# Mutational analysis of a minibinder against Dps

The target was the bacterial starvation-inducible DNA-binding protein Dps.

Target sequence: MSKIVQQLKQIQADSAVFYIKLHNYHWNVTGMDFHPTHKALEEMYNDMADLMDDVAERVLQIGDKPYVTMKDMLAAAKIKEESATSFDSKTIIKAILPEYEYFLNAFRELSDTANEANDKATIALADEKVANLEKAIWMLKAQLA

Starting binder sequence: SNMVNWPDIWFDFWAEQAGEARRTGLDSPEELAYFESQAARYERLAREFDEEFLPEDEVRAGDARRAAVLASN

All structures and outcomes described here were computational predictions, and none was measured in a laboratory.

## Step 1. I9M/F53L

In the starting binder, I9 on helix 1 lay against target P36, K39 and A40, while F53 on helix 2 touched target K135 and W138. With I9M/F53L, predicted affinity was essentially unchanged, and the starting design was retained. M9 kept the same partners, whereas L53 held only target K135. Binder W10 gained a hydrogen bond to target D33, and packing shifted around binder M3 and W6. Methionine appeared to be an adequate nonpolar substitute, although opposing effects could have cancelled.

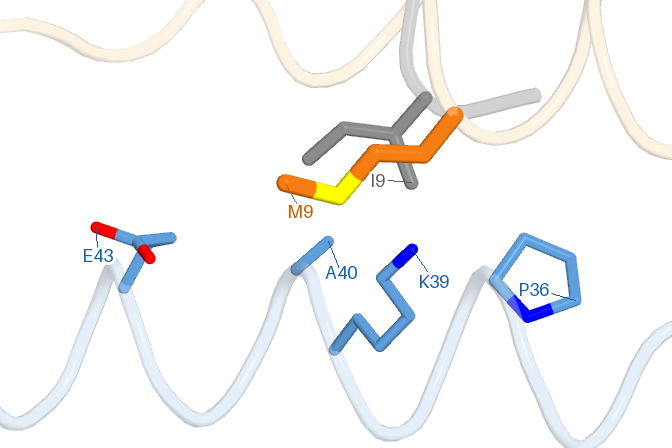
Binder mutation I9M, with the old side chain in gray, the new one in orange, and target P36, K39, A40 and E43 in blue. Each close-up shows one of several predicted models, with close polar atoms joined by dashes; the text goes by what most predictions agree on, which may be fewer bonds.

## Step 2. W14S/Y42L

W14S/Y42L replaced two aromatic binder residues: W14 on helix 1, which contacted target M32, and Y42 on helix 2, which contacted target Q143. Predicted affinity decreased sharply, and the pair was discarded. The variant could not be placed reliably on the target. Loss of aromatic packing was a plausible cause, but either mutation could have been responsible.

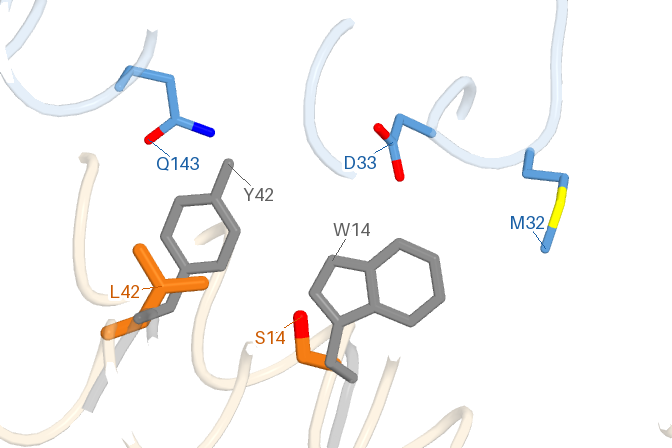
Binder mutations W14S/Y42L with target M32, D33 and Q143.

## Step 3. E52K

E52K reversed the charge of a binder helix 2 residue that had no persistent contact with the target. The variant was about level with the starting design by the score and was not adopted. K52 lay against target W138, but this added contact apparently contributed little.

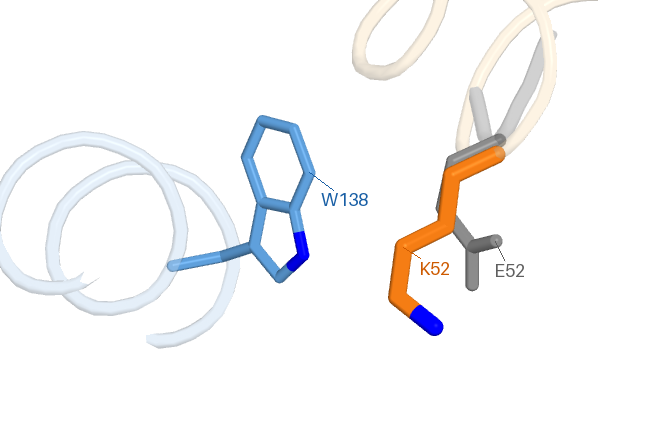
Binder mutation E52K with target W138.

## Step 4. F13M/Q17N

On binder helix 1, F13 contacted target M32, D33 and P36, while Q17 only grazed target M32. The F13M/Q17N variant was far inferior to the starting design by the score and was set aside. No dependable binding arrangement emerged. Removal of the F13 ring seemed the likelier cause, given its broader contact, although the two mutations were not tested separately.

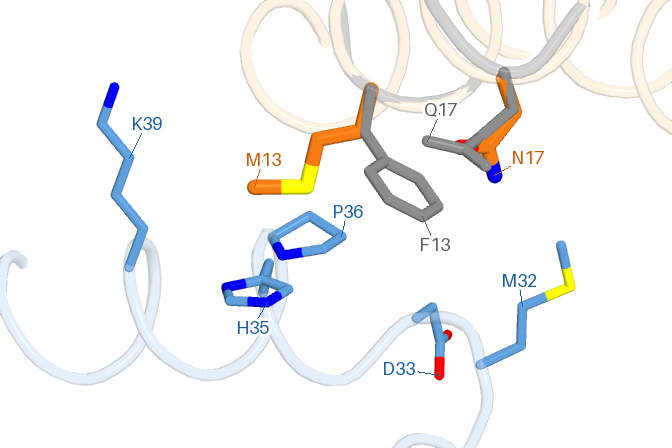
Binder mutations F13M/Q17N, overlaid on the earlier design's pose, with target M32, D33, H35, P36 and K39.

## Step 5. I9T

I9T put a smaller, polar side chain at the binder position facing target P36, K39 and A40. A large decrease in predicted affinity followed, so I9 was retained. The position of the binder on the target became uncertain. Threonine shares the branching of isoleucine, whereas the tolerated methionine does not, which suggested that sufficient nonpolar surface mattered more here than branching.

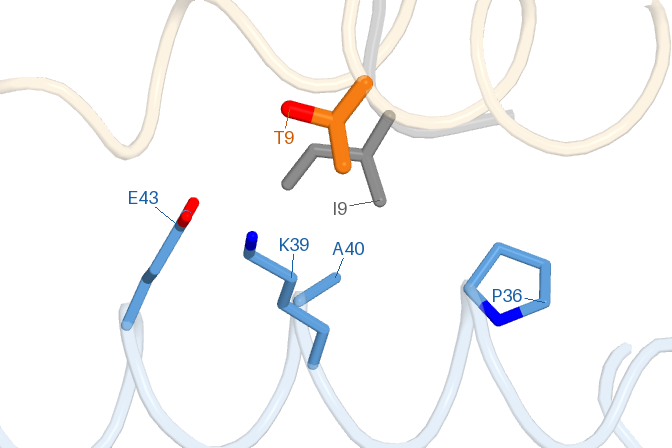
Binder mutation I9T with target P36, K39, A40 and E43.

## Step 6. W10Y/E48G

Binder W10 on helix 1 rested against target P36, T37, A40 and Q143, and binder E48 on helix 2 touched target W138. W10Y/E48G increased predicted affinity and became the best design so far. Y10 still contacted target P36 and T37 and added a hydrogen bond to T37. G48 scarcely reached target W138, and binder F13 lost contact with target D33. A ring bearing a hydroxyl may have suited this partly polar patch, but a contribution from E48G could not be excluded.

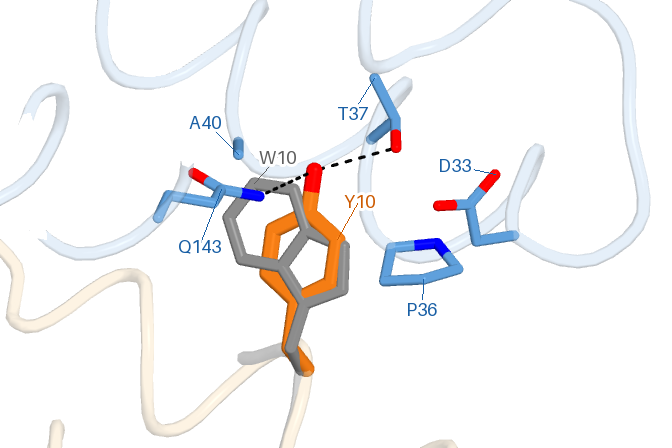
Binder mutation W10Y with target D33, P36, T37, A40 and Q143.

## Step 7. F13I/F53I

F13I/F53I exchanged two binder phenylalanines for isoleucine; F13 had touched target P36, and F53 target K135 and W138. By the score, the variant was inferior to the best design so far, and it was dropped. I13 contacted target H35 and P36, while I53 kept only target K135. Contacts shifted along binder helix 1, and Y10 lost its hydrogen bond to target T37. Because a similar loss at position 53 had been tolerated in step 1, disturbance from I13 was the more plausible explanation, though unproven.

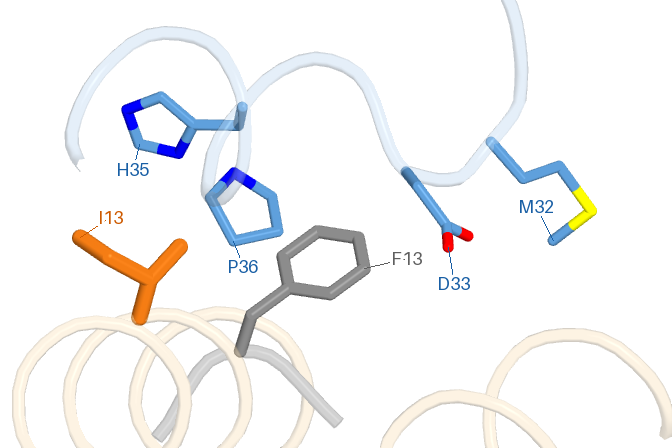
Binder mutation F13I with target M32, D33, H35 and P36.

## Step 8. Y10V/F13A

Binder Y10 and F13 both lay against target P36, and Y10 also touched and hydrogen-bonded to target T37. Y10V/F13A greatly decreased predicted affinity and was not carried forward. V10 only brushed target P36 and A40, while A13 still reached P36. Binder I9 moved from target P36 toward E43. The small side chains probably could not replace the two rings and the hydrogen bond, despite new contacts from binder W14 and E31.

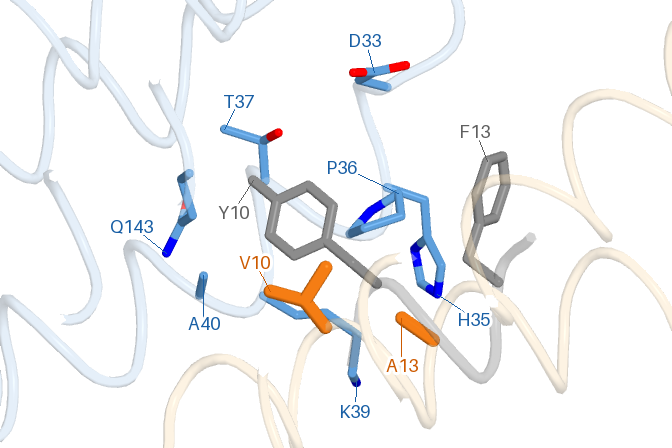
Binder mutations Y10V/F13A with target D33, H35, P36, T37, K39, A40 and Q143.

## Step 9. M3L/W6V

M3, in the binder's N-terminal loop, contacted target N132, K135, A136 and M139. Binder W6, on helix 1, sat among target A40, M44, A136, M139 and L140. Predicted affinity decreased with M3L/W6V, and both original residues were kept. L3 reached only target N132 and K135, and V6 only target M139. Valine was probably too small to fill the hydrophobic site, although the shorter reach of leucine may also have mattered.

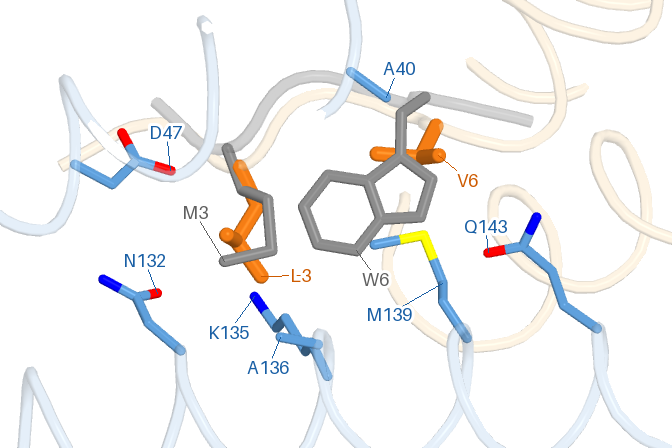
Binder mutations M3L/W6V with target A40, D47, N132, K135, A136, M139 and Q143.

## Step 10. S28T/S37A

S28T/S37A altered two binder serines, S28 in a loop and S37 on helix 2, neither in steady contact with the target. The variant was superior by the score and became the best design so far. Neither new residue engaged the target, so the contacts did not explain the gain. Alanine favors helices more than serine does and might have stabilized helix 2, but its effect was not isolated.

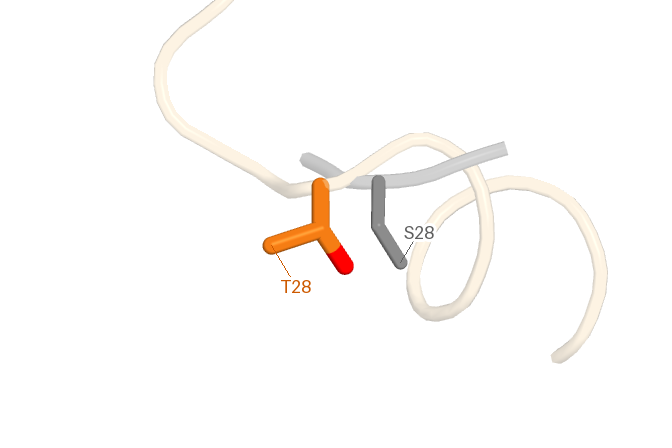
Binder mutation S28T, with no target residue near enough to be drawn.

## Step 11. I9Y/Y42R

Binder I9 still faced target P36, K39 and A40, and binder Y42 now both touched and hydrogen-bonded to target Q143. With I9Y/Y42R, predicted affinity decreased steeply, and the variant was rejected. Its bound position could not be modelled with confidence. Tyrosine may have crowded position 9, or a flexible, charged arginine may have been a poor substitute for the ring at position 42.

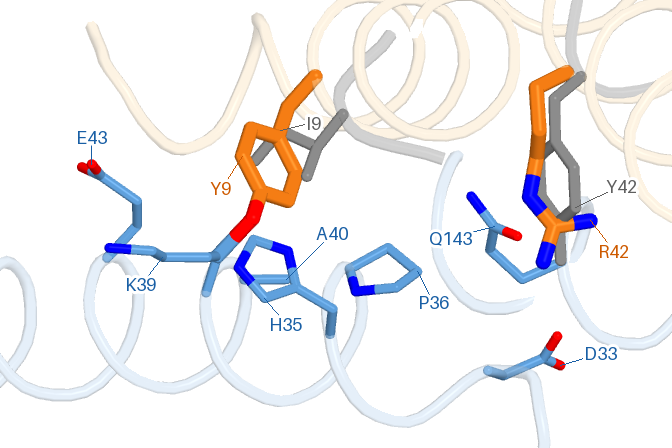
Binder mutations I9Y/Y42R with target D33, H35, P36, K39, A40, E43 and Q143.

## Step 12. Y10W/F13Y

Y10W/F13Y restored the binder's original tryptophan and added a hydroxyl at position 13. Y10 had contacted target P36, T37 and Q143, with hydrogen bonds to T37 and Q143, and F13 had touched target H35 and P36. This pair was inferior by the score and was not kept. W10 added contact with target A40 but formed neither hydrogen bond, while Y13 retained the partners of F13. Binder R41 also lost a hydrogen bond to the backbone of target A145. Together with step 6, this suggested a preference for tyrosine at position 10, although each comparison included a second mutation.

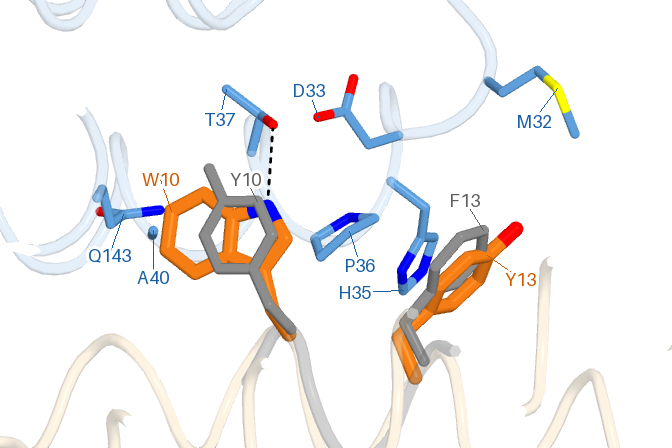
Binder mutations Y10W/F13Y with target M32, D33, H35, P36, T37, A40 and Q143.

## Step 13. W14R

W14R introduced a positive charge where binder W14 lay over target M32 and D33. The variant was far inferior by the score, so W14 stayed. R14 formed a salt bridge with target D33 but no longer covered M32, and binder Y42 lost its packing against target Q143. The charge pair apparently could not compensate for losing a broad ring against methionine, an interpretation also consistent with step 2.

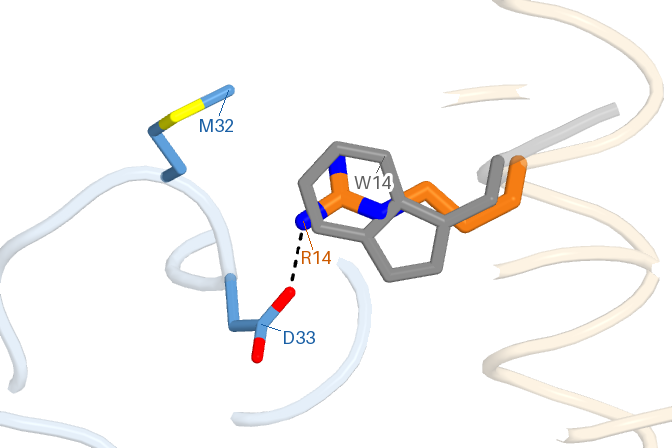
Binder mutation W14R with target M32 and D33.

## Step 14. Y34F/L45E

On binder helix 2, Y34 made marginal contact with target M32, and L45 rested on target A142. Y34F/L45E produced a large decrease in predicted affinity and was discarded. F34 settled against target M32, but E45 left target A142 and only skimmed Q143. Binder Y10 lost its packing and hydrogen bond with target Q143, and binder M3 lost target N132. Placing a carboxylate beside a nonpolar alanine was the likelier cause, though L45E was not tested alone.

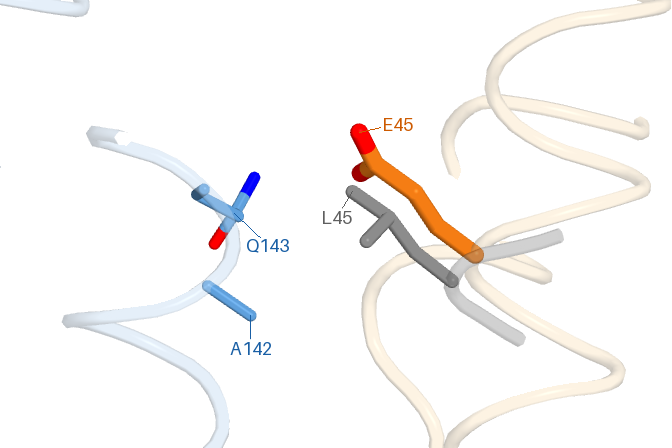
Binder mutation L45E with target A142 and Q143.

## Step 15. P7F

P7F replaced a proline near the start of binder helix 1 that touched target M139. Predicted affinity increased, making this the best design so far. F7 kept target M139 and extended to A142 and Q143. Wider coverage of this target helix probably outweighed the accompanying losses: packing of binder W6 on target Y100, packing of binder Y10 on target Q143, and the hydrogen bond from binder R41 to the target A145 backbone.

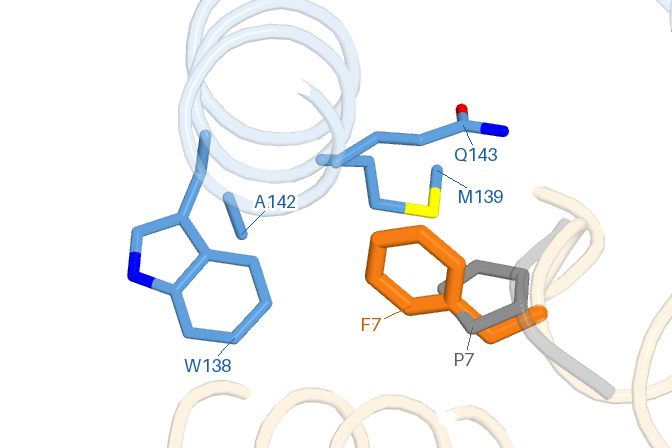
Binder mutation P7F with target W138, M139, A142 and Q143.

## Step 16. F49S

F49S placed serine on binder helix 2, where F49 contacted target K135, W138 and M139. The variant was inferior by the score, and F49 was retained. S49 touched only target W138. Binder M3, F7 and I9 also lost contacts, although binder W6 and Y42 gained interactions with target Q143. The ring probably both covered nonpolar surface and helped seat the rest of the interface.

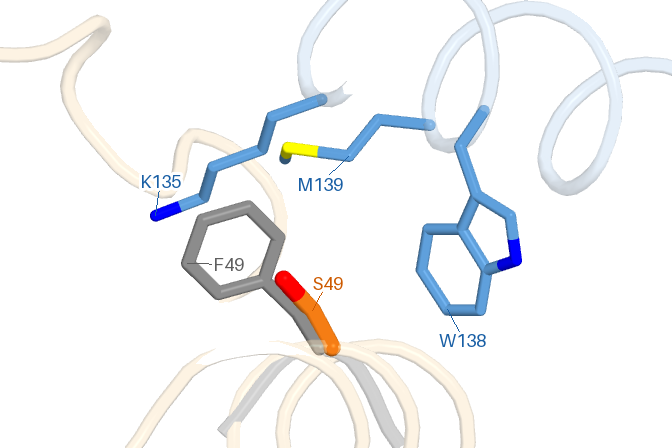
Binder mutation F49S with target K135, W138 and M139.

## Final design and target preferences

The best design overall came from step 15 and carried P7F/W10Y/S28T/S37A/E48G. It was far superior to the starting design by the score, and its interface was predicted with confidence.

Final binder sequence: SNMVNWFDIYFDFWAEQAGEARRTGLDTPEELAYFEAQAARYERLARGFDEEFLPEDEVRAGDARRAAVLASN

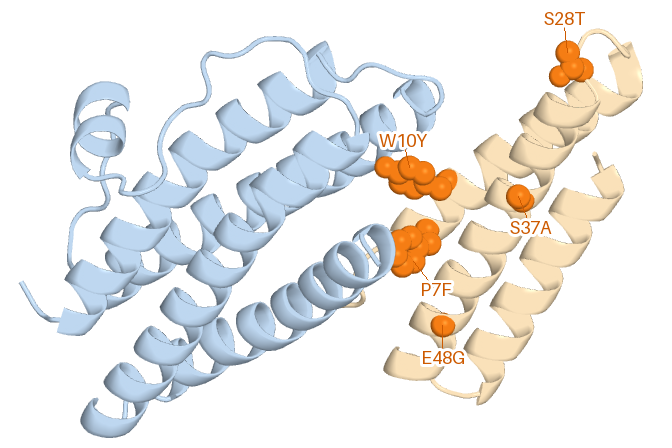
The final complex, with the target in pale blue, the binder in pale orange and side chains differing from the start as orange spheres.

The predictions favored a largely aromatic face on binder helix 1. W6 filled the hydrophobic site formed by target A40, M44, A136, M139 and L140, and F7, the only gain traced to a single mutation, covered target M139, A142 and Q143. Around target P36, the favored binder residues were a medium-sized nonpolar side chain at position 9, tyrosine at 10 with hydrogen bonds to target T37 and Q143, and phenylalanine at 13. Binder W14 covered target M32.

On binder helix 2, the predictions favored nonpolar L45 against target A142 and aromatic F49 against target K135, W138 and M139, while R41 and Y42 supplied hydrogen bonds to target Q143. Binder position 52 tolerated charge reversal, and position 53 appeared to accept leucine.

The clearest changes to avoid, according to the predictions, were polar or charged replacements at binder positions 9, 14 and 49, even when a salt bridge resulted. Paired mutations also argued, less firmly, against shrinking binder W6 or Y10, removing the rings at positions 13 and 42, and placing a negative charge at position 45.